Interviewer: The target is calmodulin, with this sequence: MVDSLTEEQIAEFKEAFSLFDKDGDGNITTKELGTVMRSLGQNPTEAELQDMINEVDADGNGTIDFPEFLTMMARKMADTDTEEEIREAFKVFDKDGNGFISAAELRHVMTNLGEKLSDEEVDEMIREADVDGDGQVNYDEFVKMMLSK

The starting minibinder is: SIPTTRMKILAHLIMARLTESIEDRFFHLAMAAVEIYRLIRLLKRLIAANPGDDGIREKARRGIRQAQRRLGIPQ

Co-folded model of the target and the binder:
């Protein structure tokens, strides 16, 4: 599974790992994980942080090193259940359940996630995903965008 | 593209919040970080490609600072 990753993918994952490994000692602790998760808008409990470390920590030392991180990332990227997760994310955007994401719905989600983008930037996001040109993003367009490189 | 990368960031943050799997949550947060770093690189390229357009450059620099704050990176 790690063998299927390109050199570019590995470099990107190393950059992300370095975000979590703030002191650069090659290991992610619960404290470092918690700091990054809060920066990304999450509010984990200590038990949740410990569970996250335990799920990935193959050698049981209470931290995550880069080989363990990379193995987990490669496994999840090969996972065929990703489309179900994308469908659940689409439901958050499509609040009225009509099968489309409008600019207004996108702006609401952005506010909830702490993003501050201009009306023009939101319109650009819709236009990029909107293959039919109807000013909205349907489920198929959202899925294609999420699975694209 | 910048708009696609922004949408992927939001989707991964949403999936991290929705999933009950702790490993999946970690995966999506890691992917959000990957996409935020990609966004920073794309915005830097936009600045370099527009040396005479102060409006584009200022907007892109604001986007970079926003992305860096989200990652918890100083500066």
């Amino acid at each position: 599974m790690v063998d299927s990753l390109t050199e570019e993918q590995i470099a990107e994952f190393k950059e992300a790992f370095s975000l979590f490994d703030k002191d650069g000692d090659g290991n992610i602790t619960t404290k470092e994980l918690g700091t990054v998760m809060r920066s990304l808008g999450q509010n984990p409990t200590e038990a949740e942080l410990q569970d996250m470390i335990n799920e990935v920590d193959a050698d049981g030392n209470g931290t995550i090193d880069f080989p363990e991180f990379l193995t987990m990332m490669a496994r999840k990227m090969a996972d065929t259940d990703t489309e179900e997760e994308i469908r659940e994310a689409f439901k958050v955007f499509d609040k009225d359940g009509n099968g489309f994401i409008s600019a207004a719905e996108l702006r609401h989600v952005m506010t909830n996630l702490g993003e501050k983008l201009s009306d023009e930037e939101v319109d650009e996001m819709i236009r990029e995903a909107d293959v039919d040109g109807d000013g909205q993003v349907n489920y198929d367009e959202f899925v294609k965008m999420m699975l694209s490189k | 593209s910048i708009p696609t990368t922004r949408m992927k960031i939001l989707a991964h943050l949403i999936m991290a919040r929705l999933t009950e799997s702790i490993e999946d949550r970690f995966f999506h947060l890691a992917m959000a970080a990957v996409e935020i770093y990609r966004l920073i690189r794309l915005l830097k390229r936009l600045i370099a490609a527009n040396p005479g357009d102060d409006g584009i450059r200022e907007k892109a620099r604001r986007g970079i600072r926003q992305a860096q704050r989200r990652l918890g990176i100083p500066q």

All structures and binding outcomes discussed here are computed, not measured.

Binder K59 forms a salt bridge with target E120 and leans on E121. Which is predicted to bind more tightly, the K59R candidate or the starting design, our reference?

Designer: Neither; they look equivalent, so K59 stays. Arginine still touches target E121 and pairs with E124 instead. This acidic patch seems to offer either positive side chain a partner.

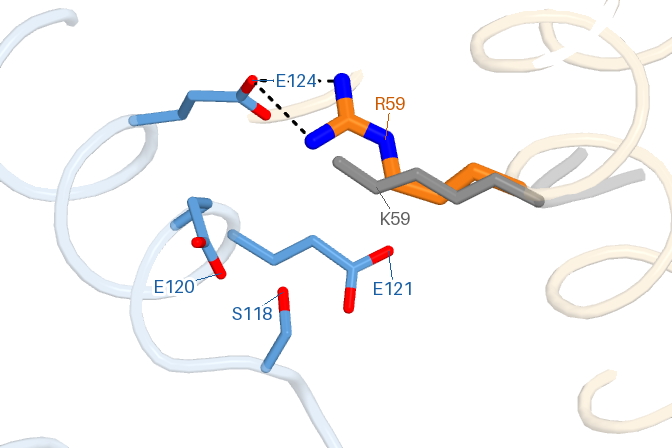
K59R beside target E120, E121 and E124, with the old side chain gray, the new one orange and target residues blue. Only one of the repeated predictions is pictured each time, with dashes for its possible hydrogen bonds; the discussion ignores those that don't recur across predictions.

Interviewer: Binder R17 hydrogen-bonds to the backbone of target G41 and rests against L113. If the reference acquires R17L, which way would predicted binding move?

Designer: Probably nowhere, and the reference stands. Leucine loses the hydrogen bond and only grazes target Q42 and L113, which suggests the arginine's contacts add little in this design.

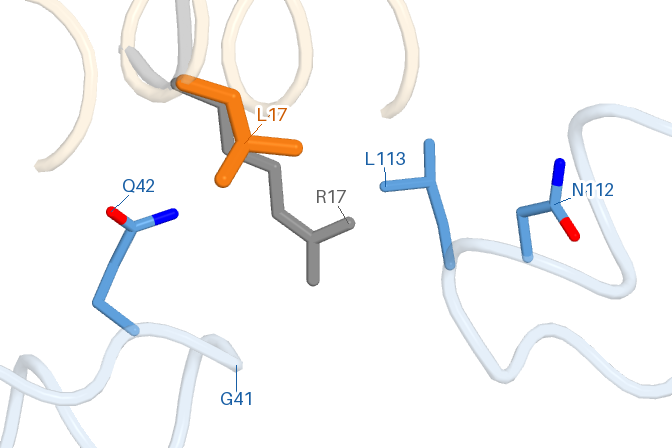
R17L with target G41, Q42, N112 and L113.

Interviewer: Binder S1 hydrogen-bonds to target E128. Tell me what S1G does to predicted affinity.

Designer: It leaves it unchanged, so serine remains. Glycine has no hydroxyl and hardly reaches target E128. A bond at the end of a chain may be too mobile to contribute much.

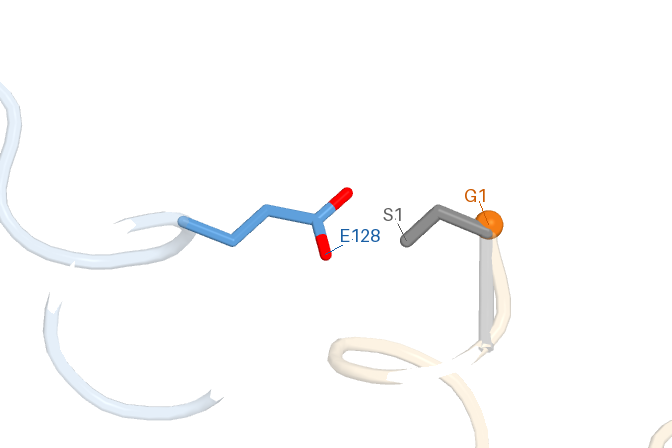
S1G with target E128.

Interviewer: Binder R25 makes a salt bridge with target E48 and lies against M52. Compare R25H with the reference: which is modelled as tighter?

Designer: They come out alike, and R25 stays. Histidine keeps the contact with target M52 and trades the salt bridge for a hydrogen bond to Q42, so one polar interaction may compensate for the other.

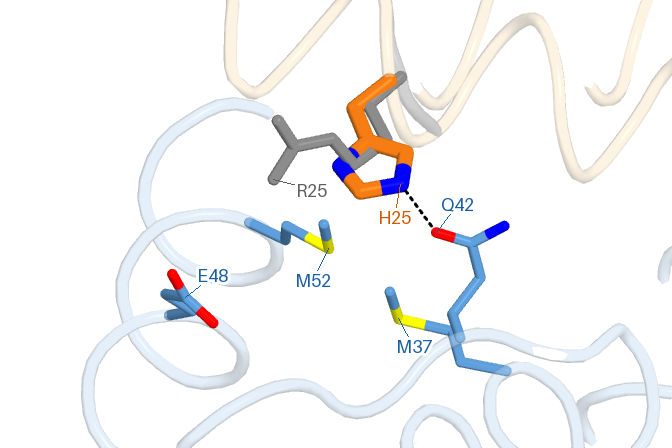
R25H among target M37, Q42, E48 and M52.

Interviewer: In the binder's third helix, L71 touches target L19. Suppose the reference takes L71I: where is binding expected to go?

Designer: It most likely stays flat, so leucine is retained. Isoleucine also meets target L19. The two are hydrophobic and equal in size, and this contact appears indifferent to where the side chain branches.

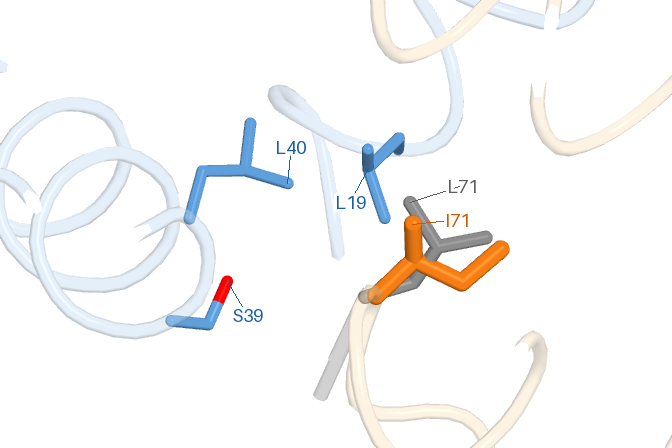
L71I near target L19, S39 and L40.

Interviewer: Binder F27, in the second helix, nestles against target M72, M73, K76 and M77. What does F27I do to computed affinity?

Designer: Nothing appreciable, and F27 stays. Isoleucine loses target M77 but holds the rest. Methionines are flexible, so they may adjust around a smaller hydrophobic group without requiring a ring.

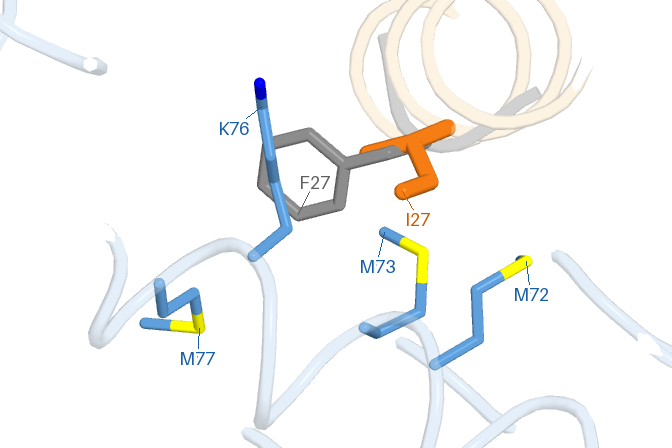
F27I with target M72, M73, K76 and M77.

Interviewer: Binder R70 touches target L40, hydrogen-bonds to the L113 backbone and forms a salt bridge with E115. Which has the stronger predicted binding, R70Q or the reference?

Designer: Neither has the edge, so the reference holds. Glutamine gives up those interactions for a hydrogen bond to target E115. A neutral donor is apparently enough in this setting.

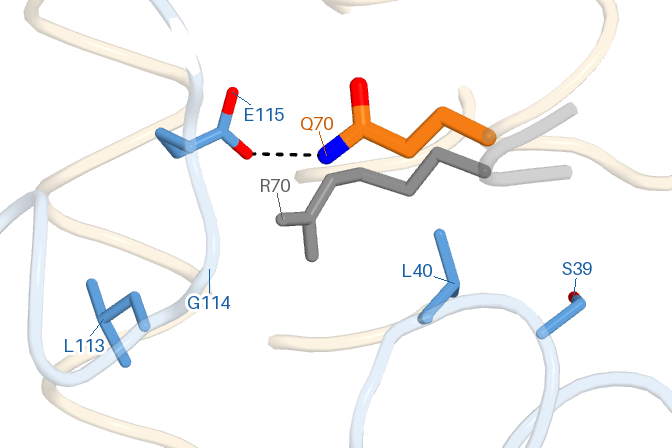
R70Q beside target L40, L113 and E115.

Interviewer: Binder F26 sits in a hydrophobic pocket of target F20, L33, V56, I64, F69 and M72. With F26M, which direction would modelled binding take?

Designer: Probably neither, and phenylalanine stays. Methionine keeps target L33, F69 and M72 and adds M52. It reaches less of the pocket, but its flexible, nonpolar chain plausibly fits well enough.

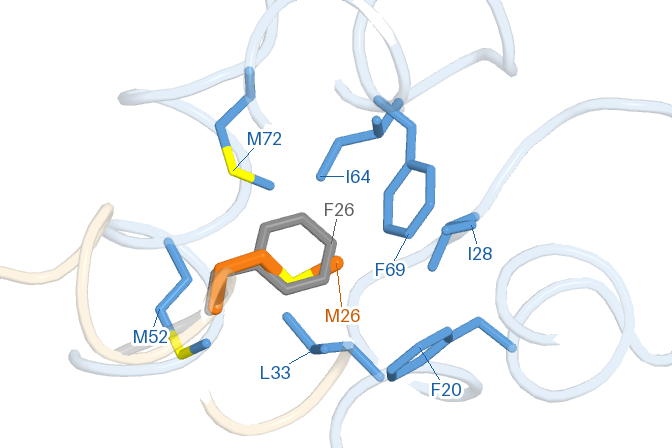
F26M among target F20, L33, M52, F69 and M72.

Interviewer: In that same pocket, tell me what F26L does to expected affinity.

Designer: It leaves it about level, so F26 again remains. Leucine contacts target F20, M52 and M72. Together with the methionine candidate, this suggests the pocket accepts several hydrophobic shapes, though it says nothing about polar ones.

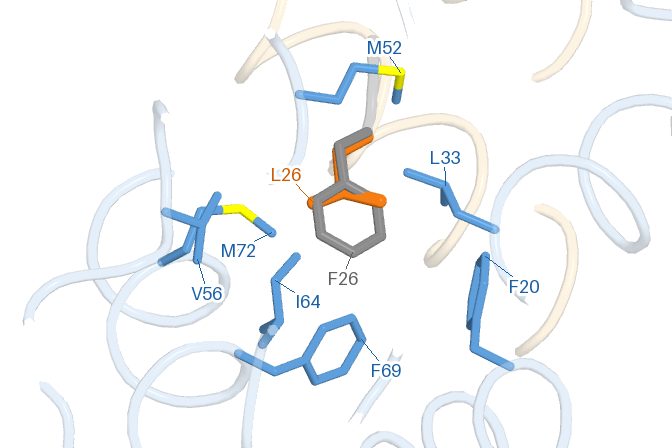
F26L among target F20, L33, M52, F69 and M72.

Interviewer: Binder M31 lies against target F13 and M73. Between M31S and the reference, which is predicted to hold calmodulin more tightly?

Designer: They look equivalent, and M31 stays. The small, polar serine loses target F13 and only brushes M73. The contacts don't explain why giving up that packing costs so little.

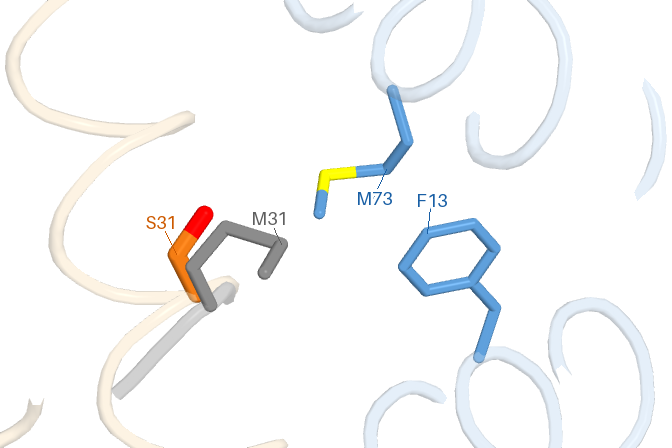
M31S with target F13 and M73.

Interviewer: Binder I22, at the beginning of the second helix, touches target D51 and M52. If the reference gains I22P, which way would predicted binding move?

Designer: Upward, most likely, and this candidate becomes the reference. Proline keeps those contacts and adds target E55, although the salt bridges from binder E23 to target K76 and binder R25 to target E48 disappear. Proline often suits a helix's first turn, where no backbone NH is needed for helical bonding, so its rigid ring may steady this end.

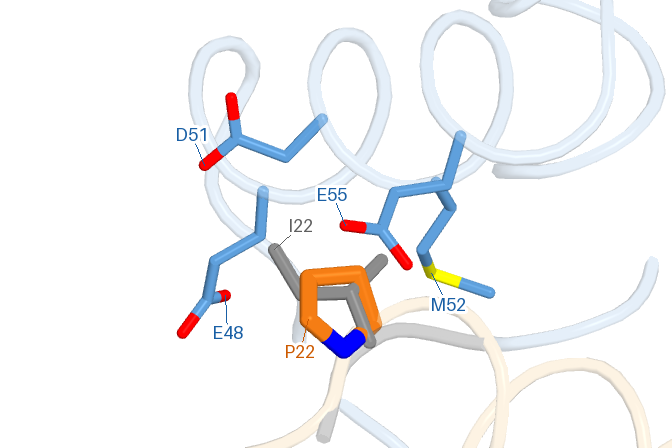
I22P beside target E48, D51, M52 and E55.

Interviewer: In the binder's first helix, L13 rests on target L113. What does L13H do to computed affinity?

Designer: It lowers it, so leucine stays. Histidine contacts target L40 instead, and binder R70 loses its hydrogen bond to the target's L113 backbone. A polar ring is probably a poor match for these leucines and may disturb its neighbours.

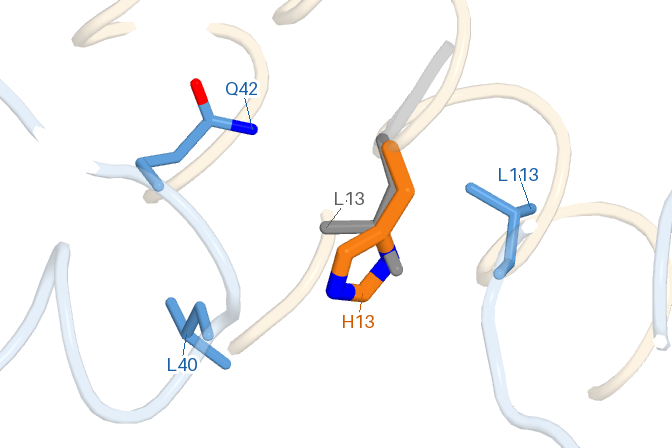
L13H near target L40, Q42 and L113.

Interviewer: Return to binder L71, against target L19. Compare L71F with the reference: which is modelled to bind more tightly?

Designer: Neither, so the change is set aside. Phenylalanine spans target L19, V36 and L40, and its backbone hydrogen-bonds to K22. Losses elsewhere, including binder T4's bond to target E128, may offset that. Broader contact need not mean tighter predicted binding.

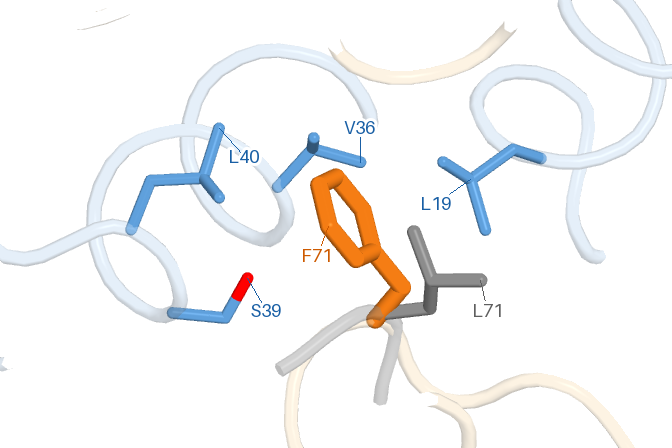
L71F with target L19, V36, S39 and L40.

Interviewer: Binder A16, in the first helix, only just reaches target Q42. Were the reference to take A16I, where would expected binding go?

Designer: Most likely up, and A16I joins I22P in the reference. Isoleucine settles against target Q42, which also gains hydrogen bonds with binder R17 and the backbone of binder L13. Binder L13 picks up target L40 too. The larger side chain plausibly fills a gap and holds the glutamine where its amide can find partners.

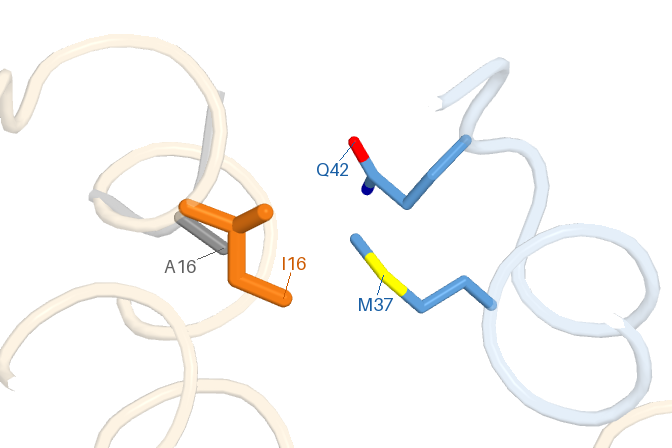
A16I beside target M37 and Q42.

Interviewer: In this reference, binder Q66 merely grazes target K116. Tell me what Q66Y does to predicted affinity.

Designer: It leaves it unchanged, and glutamine remains. Tyrosine hydrogen-bonds to the backbone of target G114, but that may simply replace a bond to water, with little net benefit.

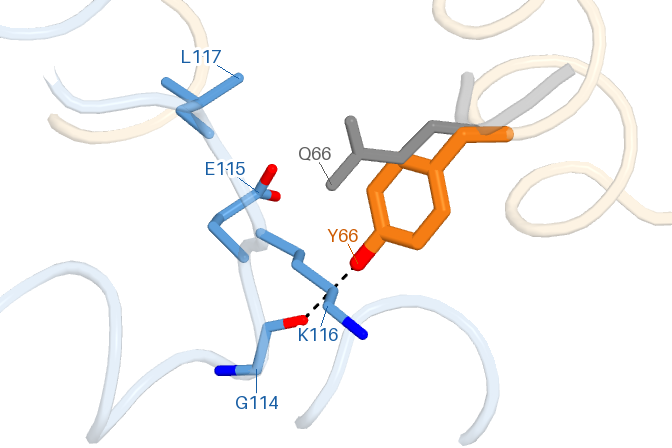
Q66Y near target G114, E115, K116 and L117.

Interviewer: Binder I36, in the second helix, has only a glancing contact with target L40. Which is computed to bind more tightly, I36Y or the reference?

Designer: The I36Y candidate, by a large margin, so it becomes the reference. Tyrosine lies against target L40 and hydrogen-bonds to E115. Those residues belong to opposite lobes of calmodulin, so a nonpolar ring tipped with a hydroxyl may tie the lobes together around the binder. That seems to outweigh some lost packing, such as binder M7 with target F93 and binder I14 with target V92.

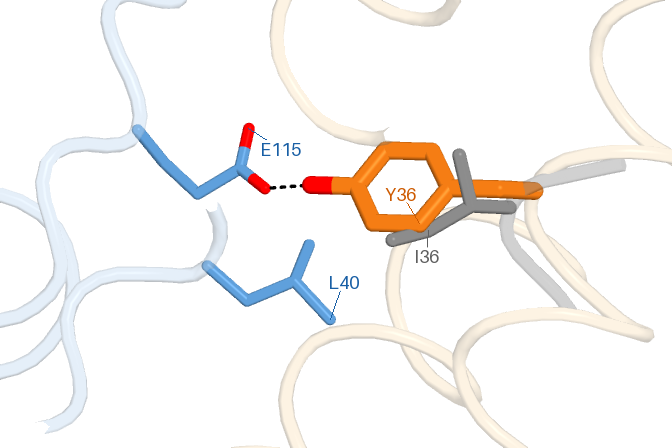
I36Y with target L40 and E115.

Interviewer: Binder R6, in the first helix, runs along target L117 and M125 and forms a salt bridge with E121. What does R6V do to modelled affinity?

Designer: It reduces it, so R6 stays. Valine keeps only target M125, and binder P3 loses touch with target E124. Arginine probably serves two purposes here: its long stem covers hydrophobic surface while its charged tip reaches the glutamate. Valine has neither the length nor the charge.

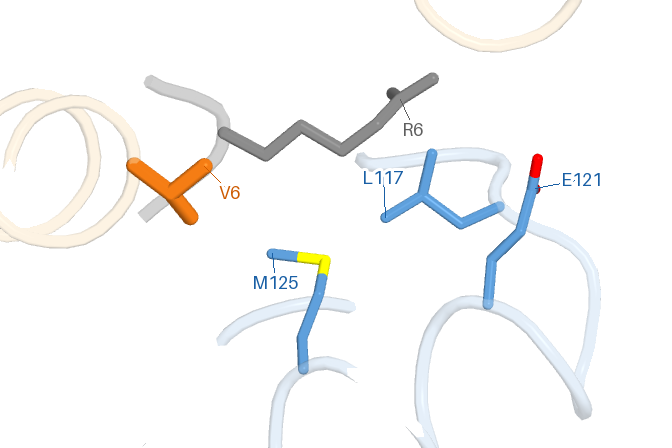
R6V beside target L117, E121 and M125.

Interviewer: Binder R70 now hydrogen-bonds to the backbones of target S39, L40 and L113, leans on L40 and pairs with E115. If the reference acquires R70Y, which way would predicted binding move?

Designer: Downward, most likely, and arginine stays. Tyrosine touches target E115 and bonds to the G114 backbone, but the arginine's network is gone, and binder L13 loses target L40 and Q42. Since glutamine is tolerated in the starting design, charge alone is an unlikely explanation. The rigid ring may fit poorly, or the position may matter more in this reference.

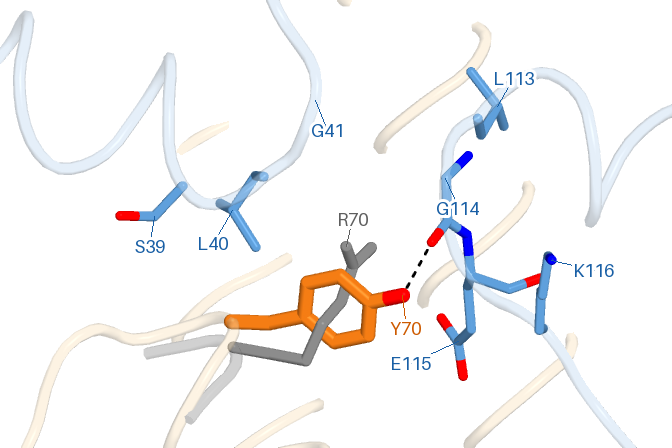
R70Y among target S39, L40, L113, G114 and E115.

Interviewer: Which design comes out best overall?

Designer: The one carrying I22P, A16I and I36Y, which is predicted to bind far better than the start. Its sequence is: SIPTTRMKILAHLIMIRLTESPEDRFFHLAMAAVEYYRLIRLLKRLIAANPGDDGIREKARRGIRQAQRRLGIPQ

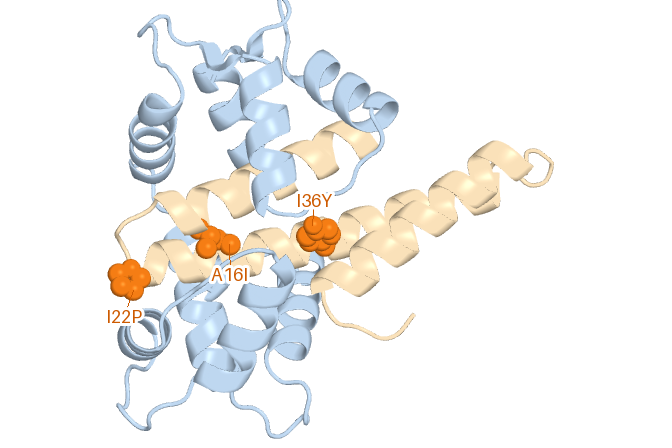
The whole final complex, with calmodulin pale blue, the binder pale orange and the side chains changed by A16I, I22P and I36Y as orange spheres.

Interviewer: What does calmodulin want from a binder?

Designer: The predictions favor hydrophobic helical faces against both lobes, bordered by positive side chains that reach glutamates. Binder M7, L10, I14 and M15 meet the target's C-terminal lobe, though no candidate probes them. Binder F26, F27 and L29 meet the methionine-rich N-terminal lobe, where positions 26 and 27 tolerate smaller nonpolar residues.

The predicted gains come from proline at binder position 22, starting the second helix, and from larger side chains where contact is marginal: isoleucine at 16 against target Q42 and, above all, tyrosine at 36 between target L40 and E115.

The predictions also favor keeping a long, positive side chain at binder position 6, a hydrophobic one at 13 and a flexible hydrogen-bond donor at 70. They argue against a short, uncharged residue at 6, a polar ring at 13 and a bulky aromatic at 70.